# Mutations at the interface of a minibinder with a Spirulina TIGR03792 family protein

The starting design was a helical minibinder of 93 residues, modelled against a TIGR03792 family protein from Spirulina. The target sequence may represent one domain of that protein.

Target sequence: MINEWLRFRVNPELREKFIQLDQEIWDGAIATAPGYLGKEVWLGESPDEVVVIVHWESYPLWKSVPQDLVDATEAEFSAQMGAENYQLLEGRGYSIRKLPHN

Starting design: SKEVRAIIEAIRSAISQDLSFDERIELMVQFYRALKEAGLSKEELEELIEELKELAESSKNEEQRSLLRRLVAIATFFKENGSKPPENPIHFR

Predicted structure:
Amino acid sequence: MINEWLRFRVNPELREKFIQLDQEIWDGAIATAPGYLGKEVWLGESPDEVVVIVHWESYPLWKSVPQDLVDATEAEFSAQMGAENYQLLEGRGYSIRKLPHN
Amino acid sequence: SKEVRAIIEAIRSAISQDLSFDERIELMVQFYRALKEAGLSKEELEELIEELKELAESSKNEEQRSLLRRLVAIATFFKENGSKPPENPIHFR
């Protein structure tokens, strides 16, 4: 299992809008993709920080998402959110070595 | 324009029947691809956006209205950015 870890700076007045549109637009596009396991959204210490973590079965399945689907979905998201209101600061992949008990 | 009219008629034909979830996603991707390749002017994109909004307002089906508003958002992206890819992708490539 691997996590797609994405750190954003957002307009703090629109942080809830960012989270809502991410769910409506991005989950609406990829929740049925092969290997999609789920998504977490973390709030940072600052009101302008949001971390999005997407859980994938494997790196190949994550990278199998068609690029035109990615681009079309982001074009829609950007148009509705306003490109000036969010910025991807960092993206990383993390392999899950150990899961919590329970 | 003839290009805008052709695009609108293709959309009208595609939504003339109920679309599954996967078919709606495919239409969205095909629409994105068509606009990326067509190189429409800002004036043509404004015309397309107005036609799509009119289709959405006249639609009897909320799923169809939602799909058409998503197409409006995609056309708006091209009007504002041309053929440049999105700058802040939620998924990195």
């Amino acid at each position: 299992m691997i996590n797609e870890w994405l750190r954003f700076r957002v307009n703090p007045e629109l942080r809830e809008k960012f989270i809502q549109l991410d769910q409506e637009i991005w989950d609406g596009a990829i929740a049925t993709a092969p290997g999609y396991l789920g998504k977490e959204v973390w709030l940072g210490e600052s009101p302008d920080e949001v971390v999005v973590i997407v859980h994938w079965e494997s790196y190949p399945l994550w990278k199998s998402v068609p690029q035109d689907l990615v681009d079309a979905t982001e074009a829609e998201f950007s148009a509705q959110m306003g490109a000036e209101n969010y910025q991807l600061l960092e993206g990383r992949g993390y392999s899950i070595r150990k899961l919590p008990h329970n | 324009s003839k290009e805008v009219r052709a695009i609108i008629e293709a959309i009208r034909s595609a939504i003339s029947q109920d679309l599954s979830f996967d078919e709606r996603i495919e239409l969205m991707v095909q629409f994105y691809r068509a606009l990326k390749e067509a190189g429409l002017s800002k004036e043509e994109l404004e015309e397309l956006i107005e036609e799509l909004k009119e289709l959405a307002e006249s639609s009897k089906n909320e799923e169809q209205r939602s799909l058409l508003r998503r197409l409006v958002a995609i056309a708006t992206f091209f009007k504002e950015n041309g053929s440049k890819p999105p700058e802040n992708p939620i998924h990195f490539r």

Binder helices 2 and 4 lay along the target helix bearing D68, A72, A75 and E76. The binder's C-terminal loop reached toward the target's strands, placing I90 against target F8, W26 and F77. All structures and outcomes here reflect a prediction model's view of the interface, and none was measured in a laboratory.

Each mutant was made from and compared with the parent sequence, meaning the best design up to that point.

## 1. F21Y, A73T and R93L

Binder F21 rested on target G28 and binder A73 on target E76, while the terminal R93 touched target Q67 and paired with D71. The mutant ranked worse and was set aside. Y21 hydrogen-bonded to the G28 backbone and T73 stayed on E76, but L93 moved to target K63 and G91. Losing the salt bridge, along with some contacts of binder H91 and F92, may have outweighed the gains.

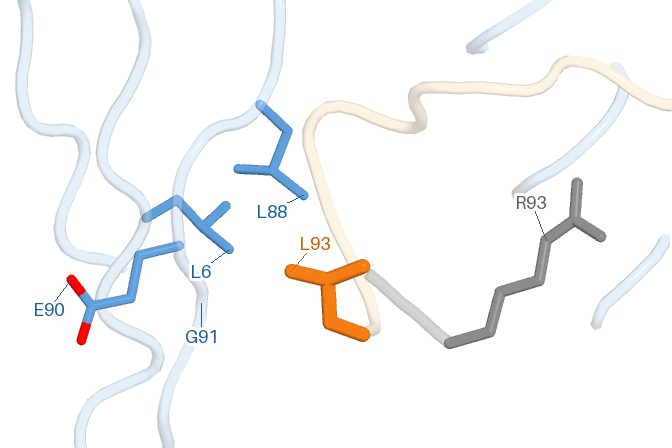
R93L near target L6, L88, E90 and G91, with the old binder overlaid on the new pose (old side chain gray, new orange, target residues blue). Dashes in these pictures mark polar contacts in a single prediction; the text goes by what most predictions agree on, which may be fewer bonds.

## 2. F77Y, P89A and I90R

Binder F77 touched target A75, P89 touched target E74, and I90 sat among the target's aromatic rings with a backbone hydrogen bond to E74. Predicted affinity increased, and this became the parent sequence. Y77 remained on A75, and A89 made only light contacts. R90 lay along target L6, F8 and W26 and formed a salt bridge with target D22, despite the nearby positive K39. Arginine's long stem and charged tip plausibly suited this mixed surface, although its contribution was not isolated.

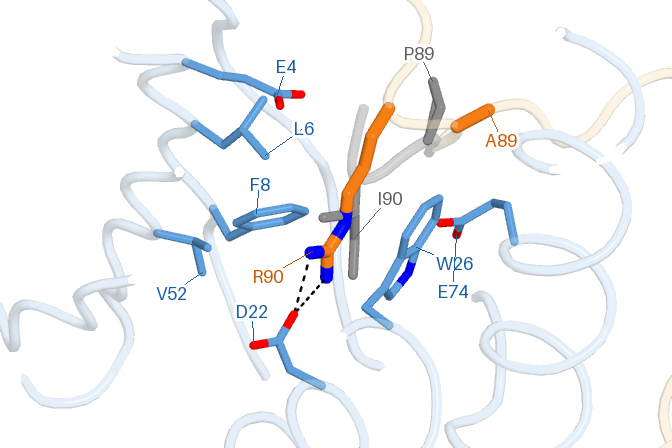
I90R and P89A with target L6, F8, D22, W26 and E74.

## 3. F21H, Y32H and Y77I

Three binder aromatics were replaced: F21 on target G28 and T32, Y32 on target D71 and A72, and Y77 on target A75. The result was far inferior by the score and was dropped. The binder could not be placed reliably, leaving its contacts unknown. Broad rings may have been needed to cover the target's small helical residues.

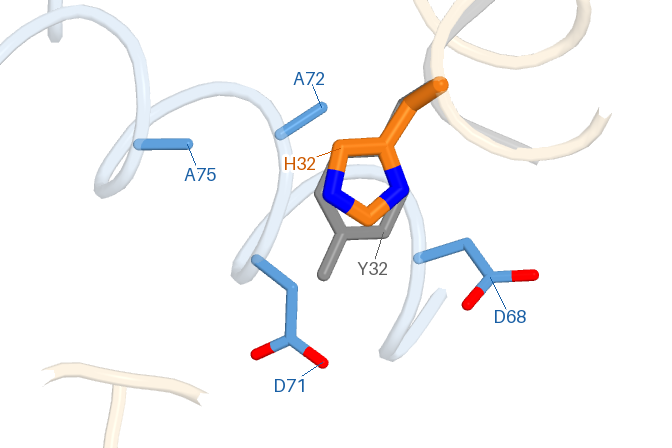
Y32H, laid onto the parent's pose, near target D68, D71, A72 and A75.

## 4. D22T, A73K and N88W

Binder D22 grazed target T32, A73 met target E76, and N88 lay along target Y86 and Q87, hydrogen-bonding to the L88 backbone. This combination ranked far worse, so the parent sequence stood. No dependable binding mode emerged. Crowding by the larger lysine or tryptophan was one possible cause.

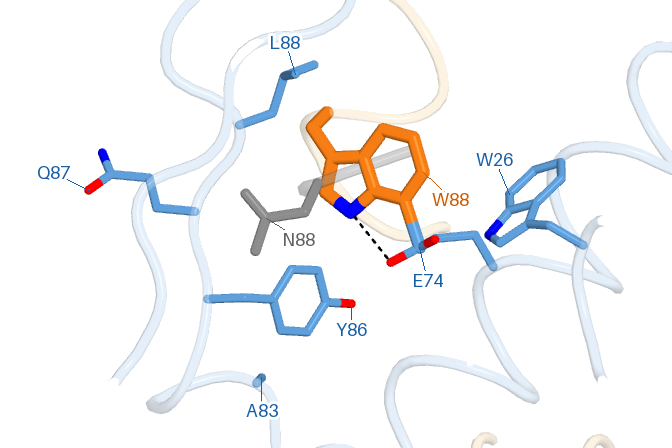
N88W with target W26, E74, Y86, Q87 and L88.

## 5. M28L

M28, in binder helix 2, only brushed target A72 and E76. Predicted affinity was essentially unchanged, and the mutation was not kept. L28 made slight contact with A72, while binder T76 lost contact with target A79. Neither hydrophobic side chain appeared to contribute much here.

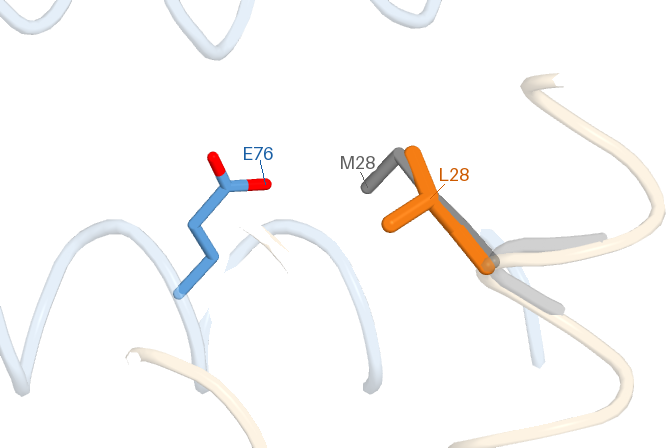
M28L beside target E76.

## 6. Y32H, Y77K and A89R

Binder Y32 covered target D71 and A72, Y77 covered target A75, and A89 skimmed target D71, E74 and L88. The mutations were predicted to weaken binding greatly and were discarded. The pose was too uncertain to interpret. As in mutant 3, both tyrosines had been removed, suggesting that at least one helped seat the helices.

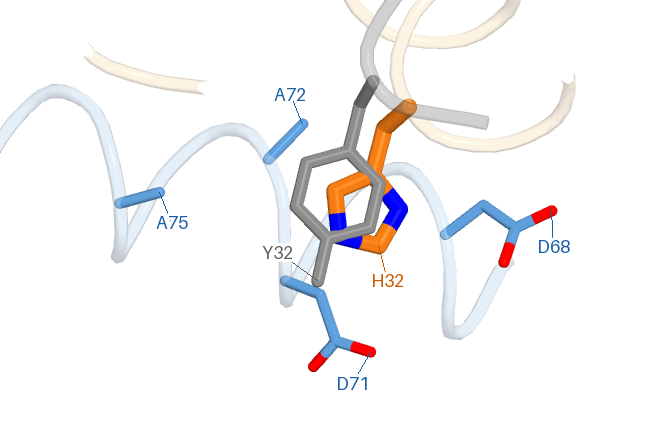
Y32H with target D68, D71, A72 and A75.

## 7. I25L, M28K and Y77F

Binder I25 had marginal contacts with target G28, A29 and L69, as did M28 with target A72 and E76. Binder Y77 rested on target A75. Superior by the score, the mutant became the parent sequence.

L25 settled against A29, and the restored F77 retained A75. K28 lay across A72, hydrogen-bonded to target T73 and formed a salt bridge with E76. A positive charge beside this acidic helix may have supplied what leucine in mutant 5 could not, though the other two mutations may also have helped.

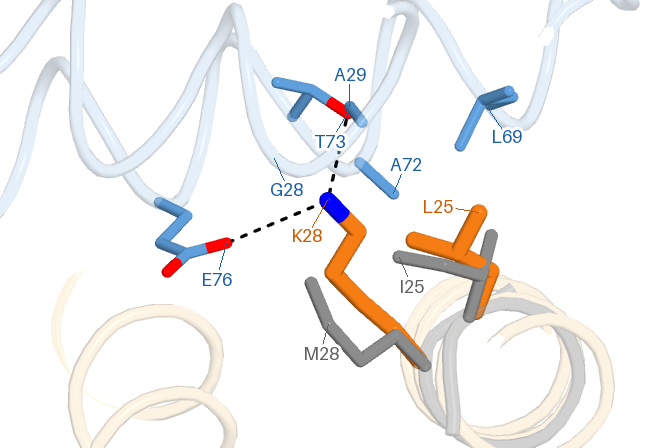
M28K and I25L with target G28, A29, L69, A72, T73 and E76.

## 8. R70S

R70, in binder helix 4, leaned on target E76 and formed a salt bridge with it. Serine was predicted to strengthen binding and was carried forward. S70 stayed against E76 and hydrogen-bonded to it. Binder H91 gained contact with target V65, while binder K28 lost target A72 and T73. With K28 already paired to E76, a compact hydrogen-bond donor may have fitted better than a second long cation.

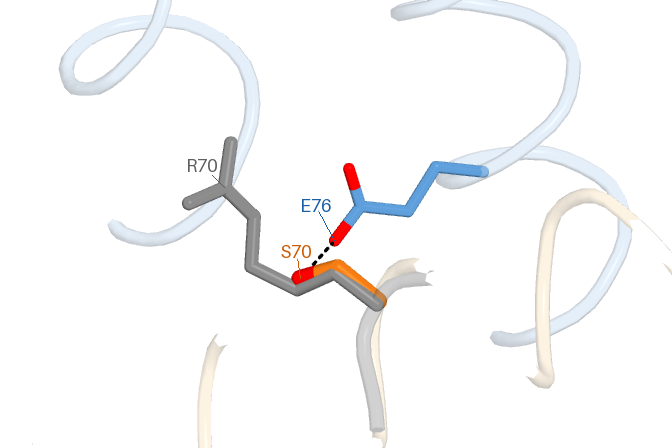
R70S beside target E76.

## 9. F21Y, I74Y and A89L

Binder F21 contacted target G28 and T32, I74 contacted target E76, and A89 lay loosely near target V70, D71, E74 and L88. Predicted affinity decreased sharply, and the parent sequence was retained. Y21 nevertheless hydrogen-bonded to the G28 backbone, Y74 touched target A72 and hydrogen-bonded to E76, and L89 reached target A83 and Y86. These added contacts did not explain the decline.

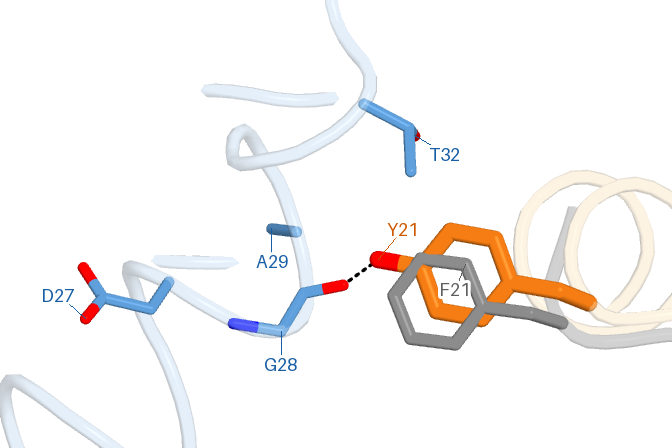
F21Y with target D27, G28, A29 and T32.

## 10. N88Q

Binder N88 ran along target Y86, Q87 and L88, hydrogen-bonding to the backbone of Y86 and L88. The mutant ranked level with the parent sequence and was not adopted. Q88 preserved both bonds, although binder H91 lost target V65. Either amide seemed able to satisfy this strand.

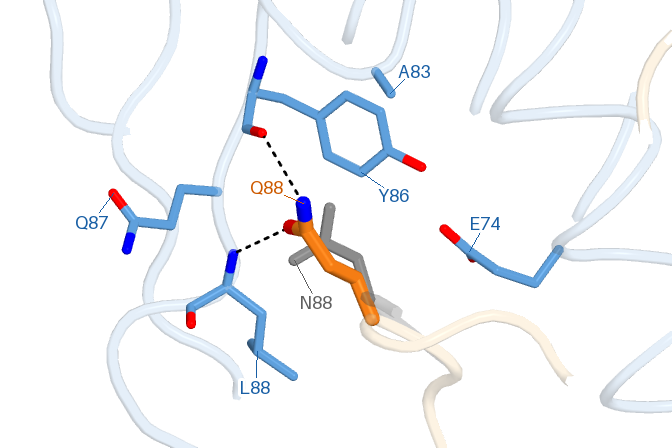
N88Q with target E74, A83, Y86, Q87 and L88.

## 11. D22Q, K28P and V72I

Binder D22 scarcely reached target T32, K28 paired with target E76, and V72 had no persistent target contact. By the score, the mutant was far inferior, and it was dropped. Q22 and I72 made no lasting contacts, and P28 merely grazed target A72. Binder F21 also lost target G28, and L25 lost target L69. Besides removing the salt bridge, proline probably disturbed helix 2, since it cannot donate a backbone hydrogen bond.

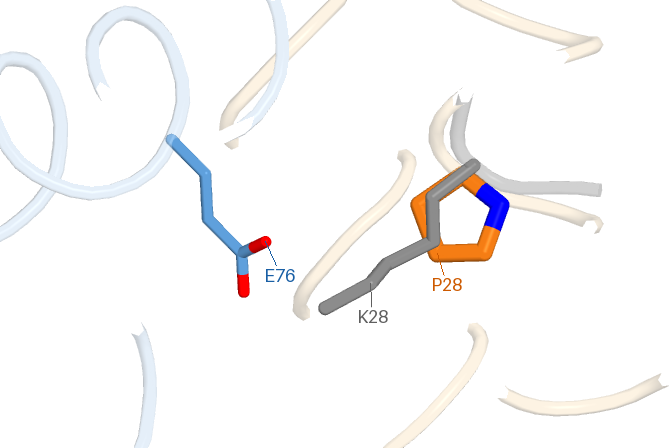
K28P near target E76.

## 12. F21L, R90N and F92I

Binder F21 touched target G28 and T32; R90 engaged target L6, F8, W26 and D22; and F92 lay against target L6, W62, G91 and R92. Predicted binding hardly changed, leaving the parent sequence in place.

The pose shifted, with L21 disengaged and N90 only brushing target K63 and Q67. I92 met target W56, V65 and V70 and made a backbone hydrogen bond to E4. Binder N88 lost strand contacts, while binder A73, A89 and H91 gained contacts elsewhere. The new arrangement apparently compensated for the losses.

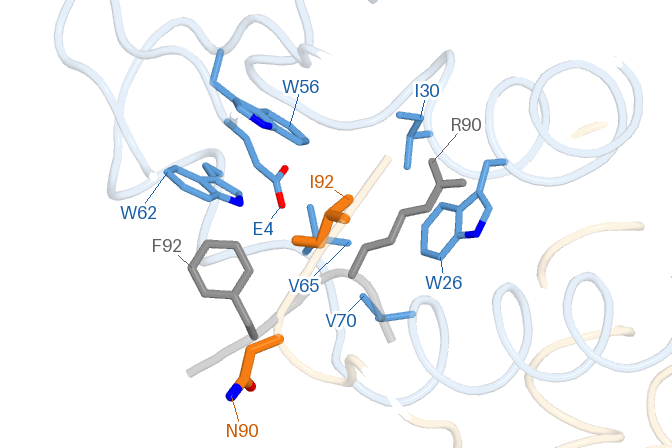
F92I and R90N near target E4, W26, W56, W62, V65 and V70, with the old binder overlaid on the new pose.

## 13. P86A

P86, in the binder's terminal loop, sat against target D71 and E74. The mutant was equivalent by the score and was not retained. A86 kept E74, binder A73 gained target Q80, and binder H91 lost target V65. The proline ring thus seemed dispensable.

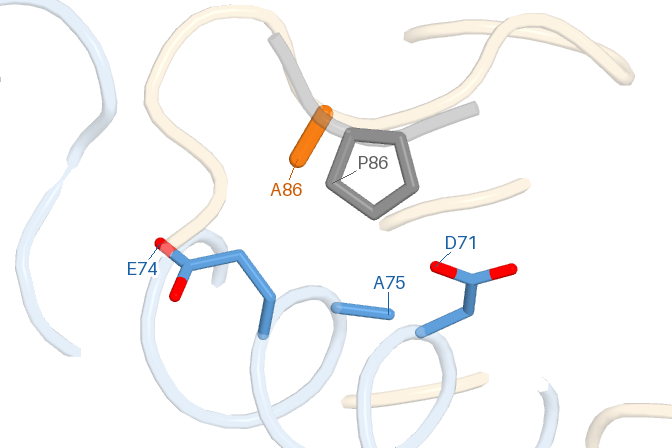
P86A with target D71, E74 and A75.

## 14. R90E

Binder R90 stretched over target L6, F8 and W26, paired with target D22 and approached target K39. Reversing its charge left predicted affinity about the same, and arginine stayed. E90 contacted target L6, W26 and V52 and paired with K39, now with D22 as its like-charged neighbor. Binder F92 gained contacts with target E4. Because the site offered both charges, either side chain probably met a mix of attraction and repulsion.

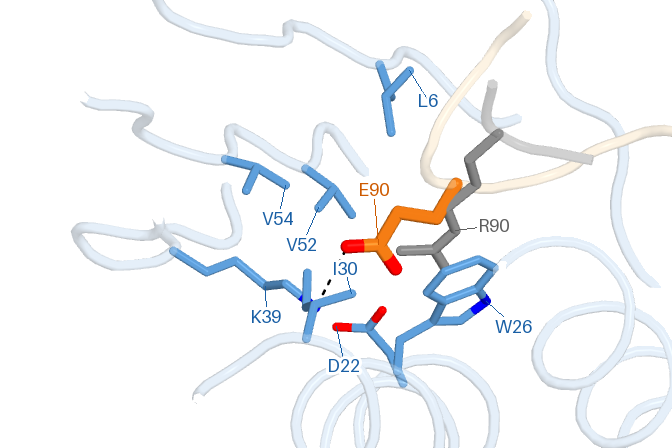
R90E with target L6, D22, W26, K39 and V52.

## 15. D22N, Y32A and F92L

Binder D22 lightly touched target T32, Y32 spanned target D71, A72 and A75, and F92 met target L6, W62, G91 and R92. The mutant ranked worse and was set aside. N22 behaved like aspartate, A32 retained only A72, and L92 lost stable contact. Among other shifts, binder R90 lost target F8. Since mutant 12 had tolerated replacing F92, loss of the Y32 ring was the likelier cause, though it was not tested alone.

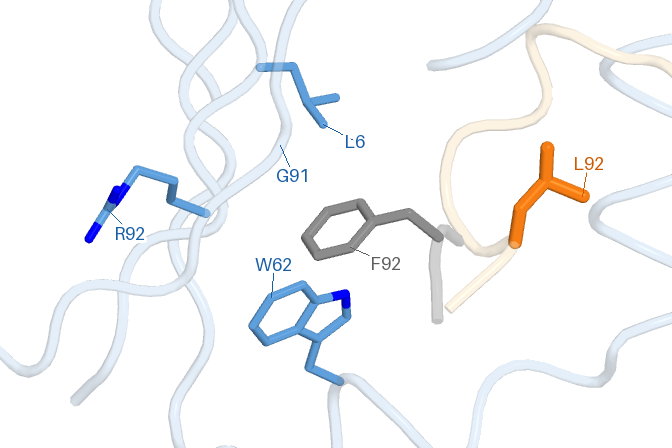
F92L with target L6, W62, G91 and R92.

## 16. N88Q, A89V and F92S

Binder N88 bonded to the target's Y86 and L88 backbone, A89 made glancing contacts around target E74, and F92 occupied the patch at target L6 and W62. No clear change in binding was predicted, and the parent sequence remained. Q88 kept the hydrogen bonds, V89 stayed peripheral, and S92 touched target V70 instead. This again suggested that position 92 did not require a ring.

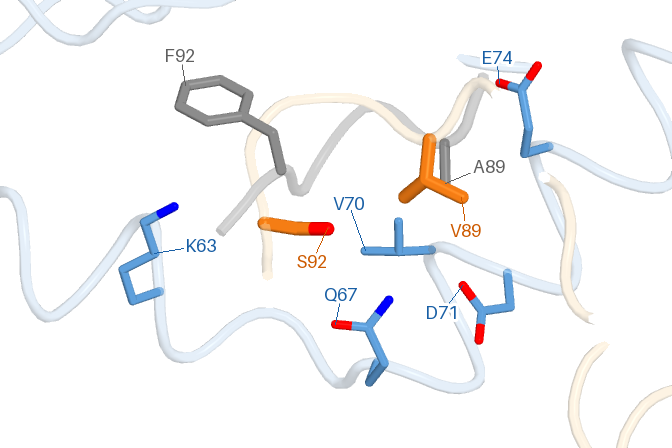
F92S and A89V near target K63, Q67, V70, D71 and E74, with the old binder overlaid on the new pose.

## 17. N88Y

Binder N88 held the target strand from Y86 to L88 through close contact and hydrogen bonds. The tyrosine mutant ranked about the same and was not carried forward. Y88 gave up those bonds and rested on target E74 and L88, while binder A73 gained target Q80. These contacts may have offset the loss.

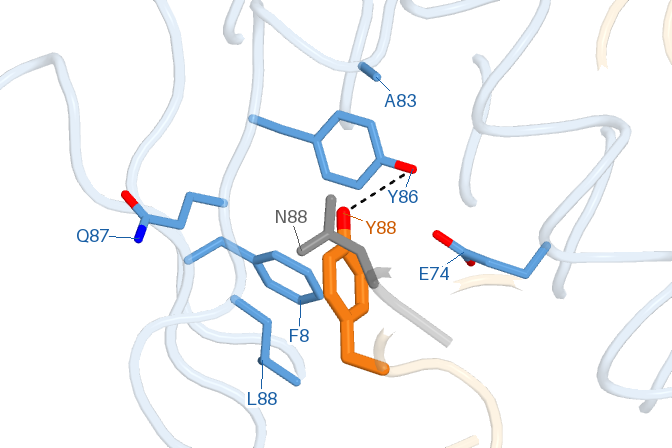
N88Y with target F8, E74, Y86, Q87 and L88.

## The final design and the target's preferences

Mutant 8 was the best design overall and ranked far better than the start. It carried I25L, M28K, R70S, P89A and I90R, with position 77 returned to phenalanine, and its interface was predicted with confidence.

Final design: SKEVRAIIEAIRSAISQDLSFDERLELKVQFYRALKEAGLSKEELEELIEELKELAESSKNEEQRSLLRSLVAIATFFKENGSKPPENARHFR

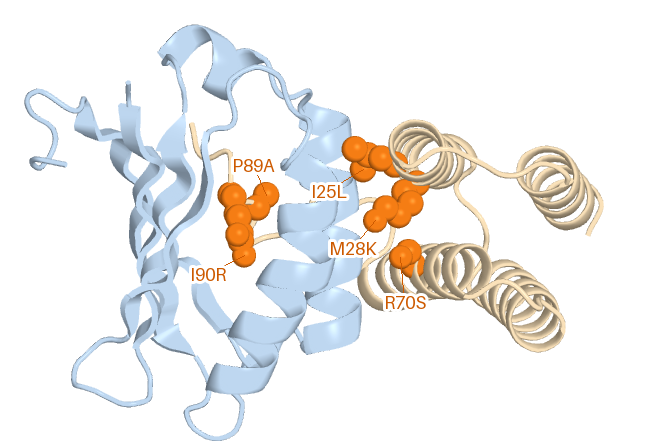
The final complex, with the target pale blue, the binder pale orange and side chains that differ from the start as orange spheres.

The predictions favored a binder whose helices complemented the target's acidic, alanine-rich helix. Binder Y32 and an F or Y at 77 covered target A72 and A75, with binder L25 and V29 adding hydrophobic contact nearby. Binder R33 and K36 paired with target D68. At target E76, the preferred arrangement was lysine at binder position 28 with a small polar serine at 70; R70S was the only gain traced to a single mutation.

The binder's terminal loop was more permissive. Position 86 accepted alanine, 88 accepted either amide or tyrosine, and 90 accepted either charge, while 92 took isoleucine or serine alongside other mutations.

The predictions disfavored mutants that replaced Y32, removed the ring at 77, put proline at 28, enlarged 73 or 74, or placed a polar ring at 21. Each of these changes came with others, so their individual costs remained uncertain.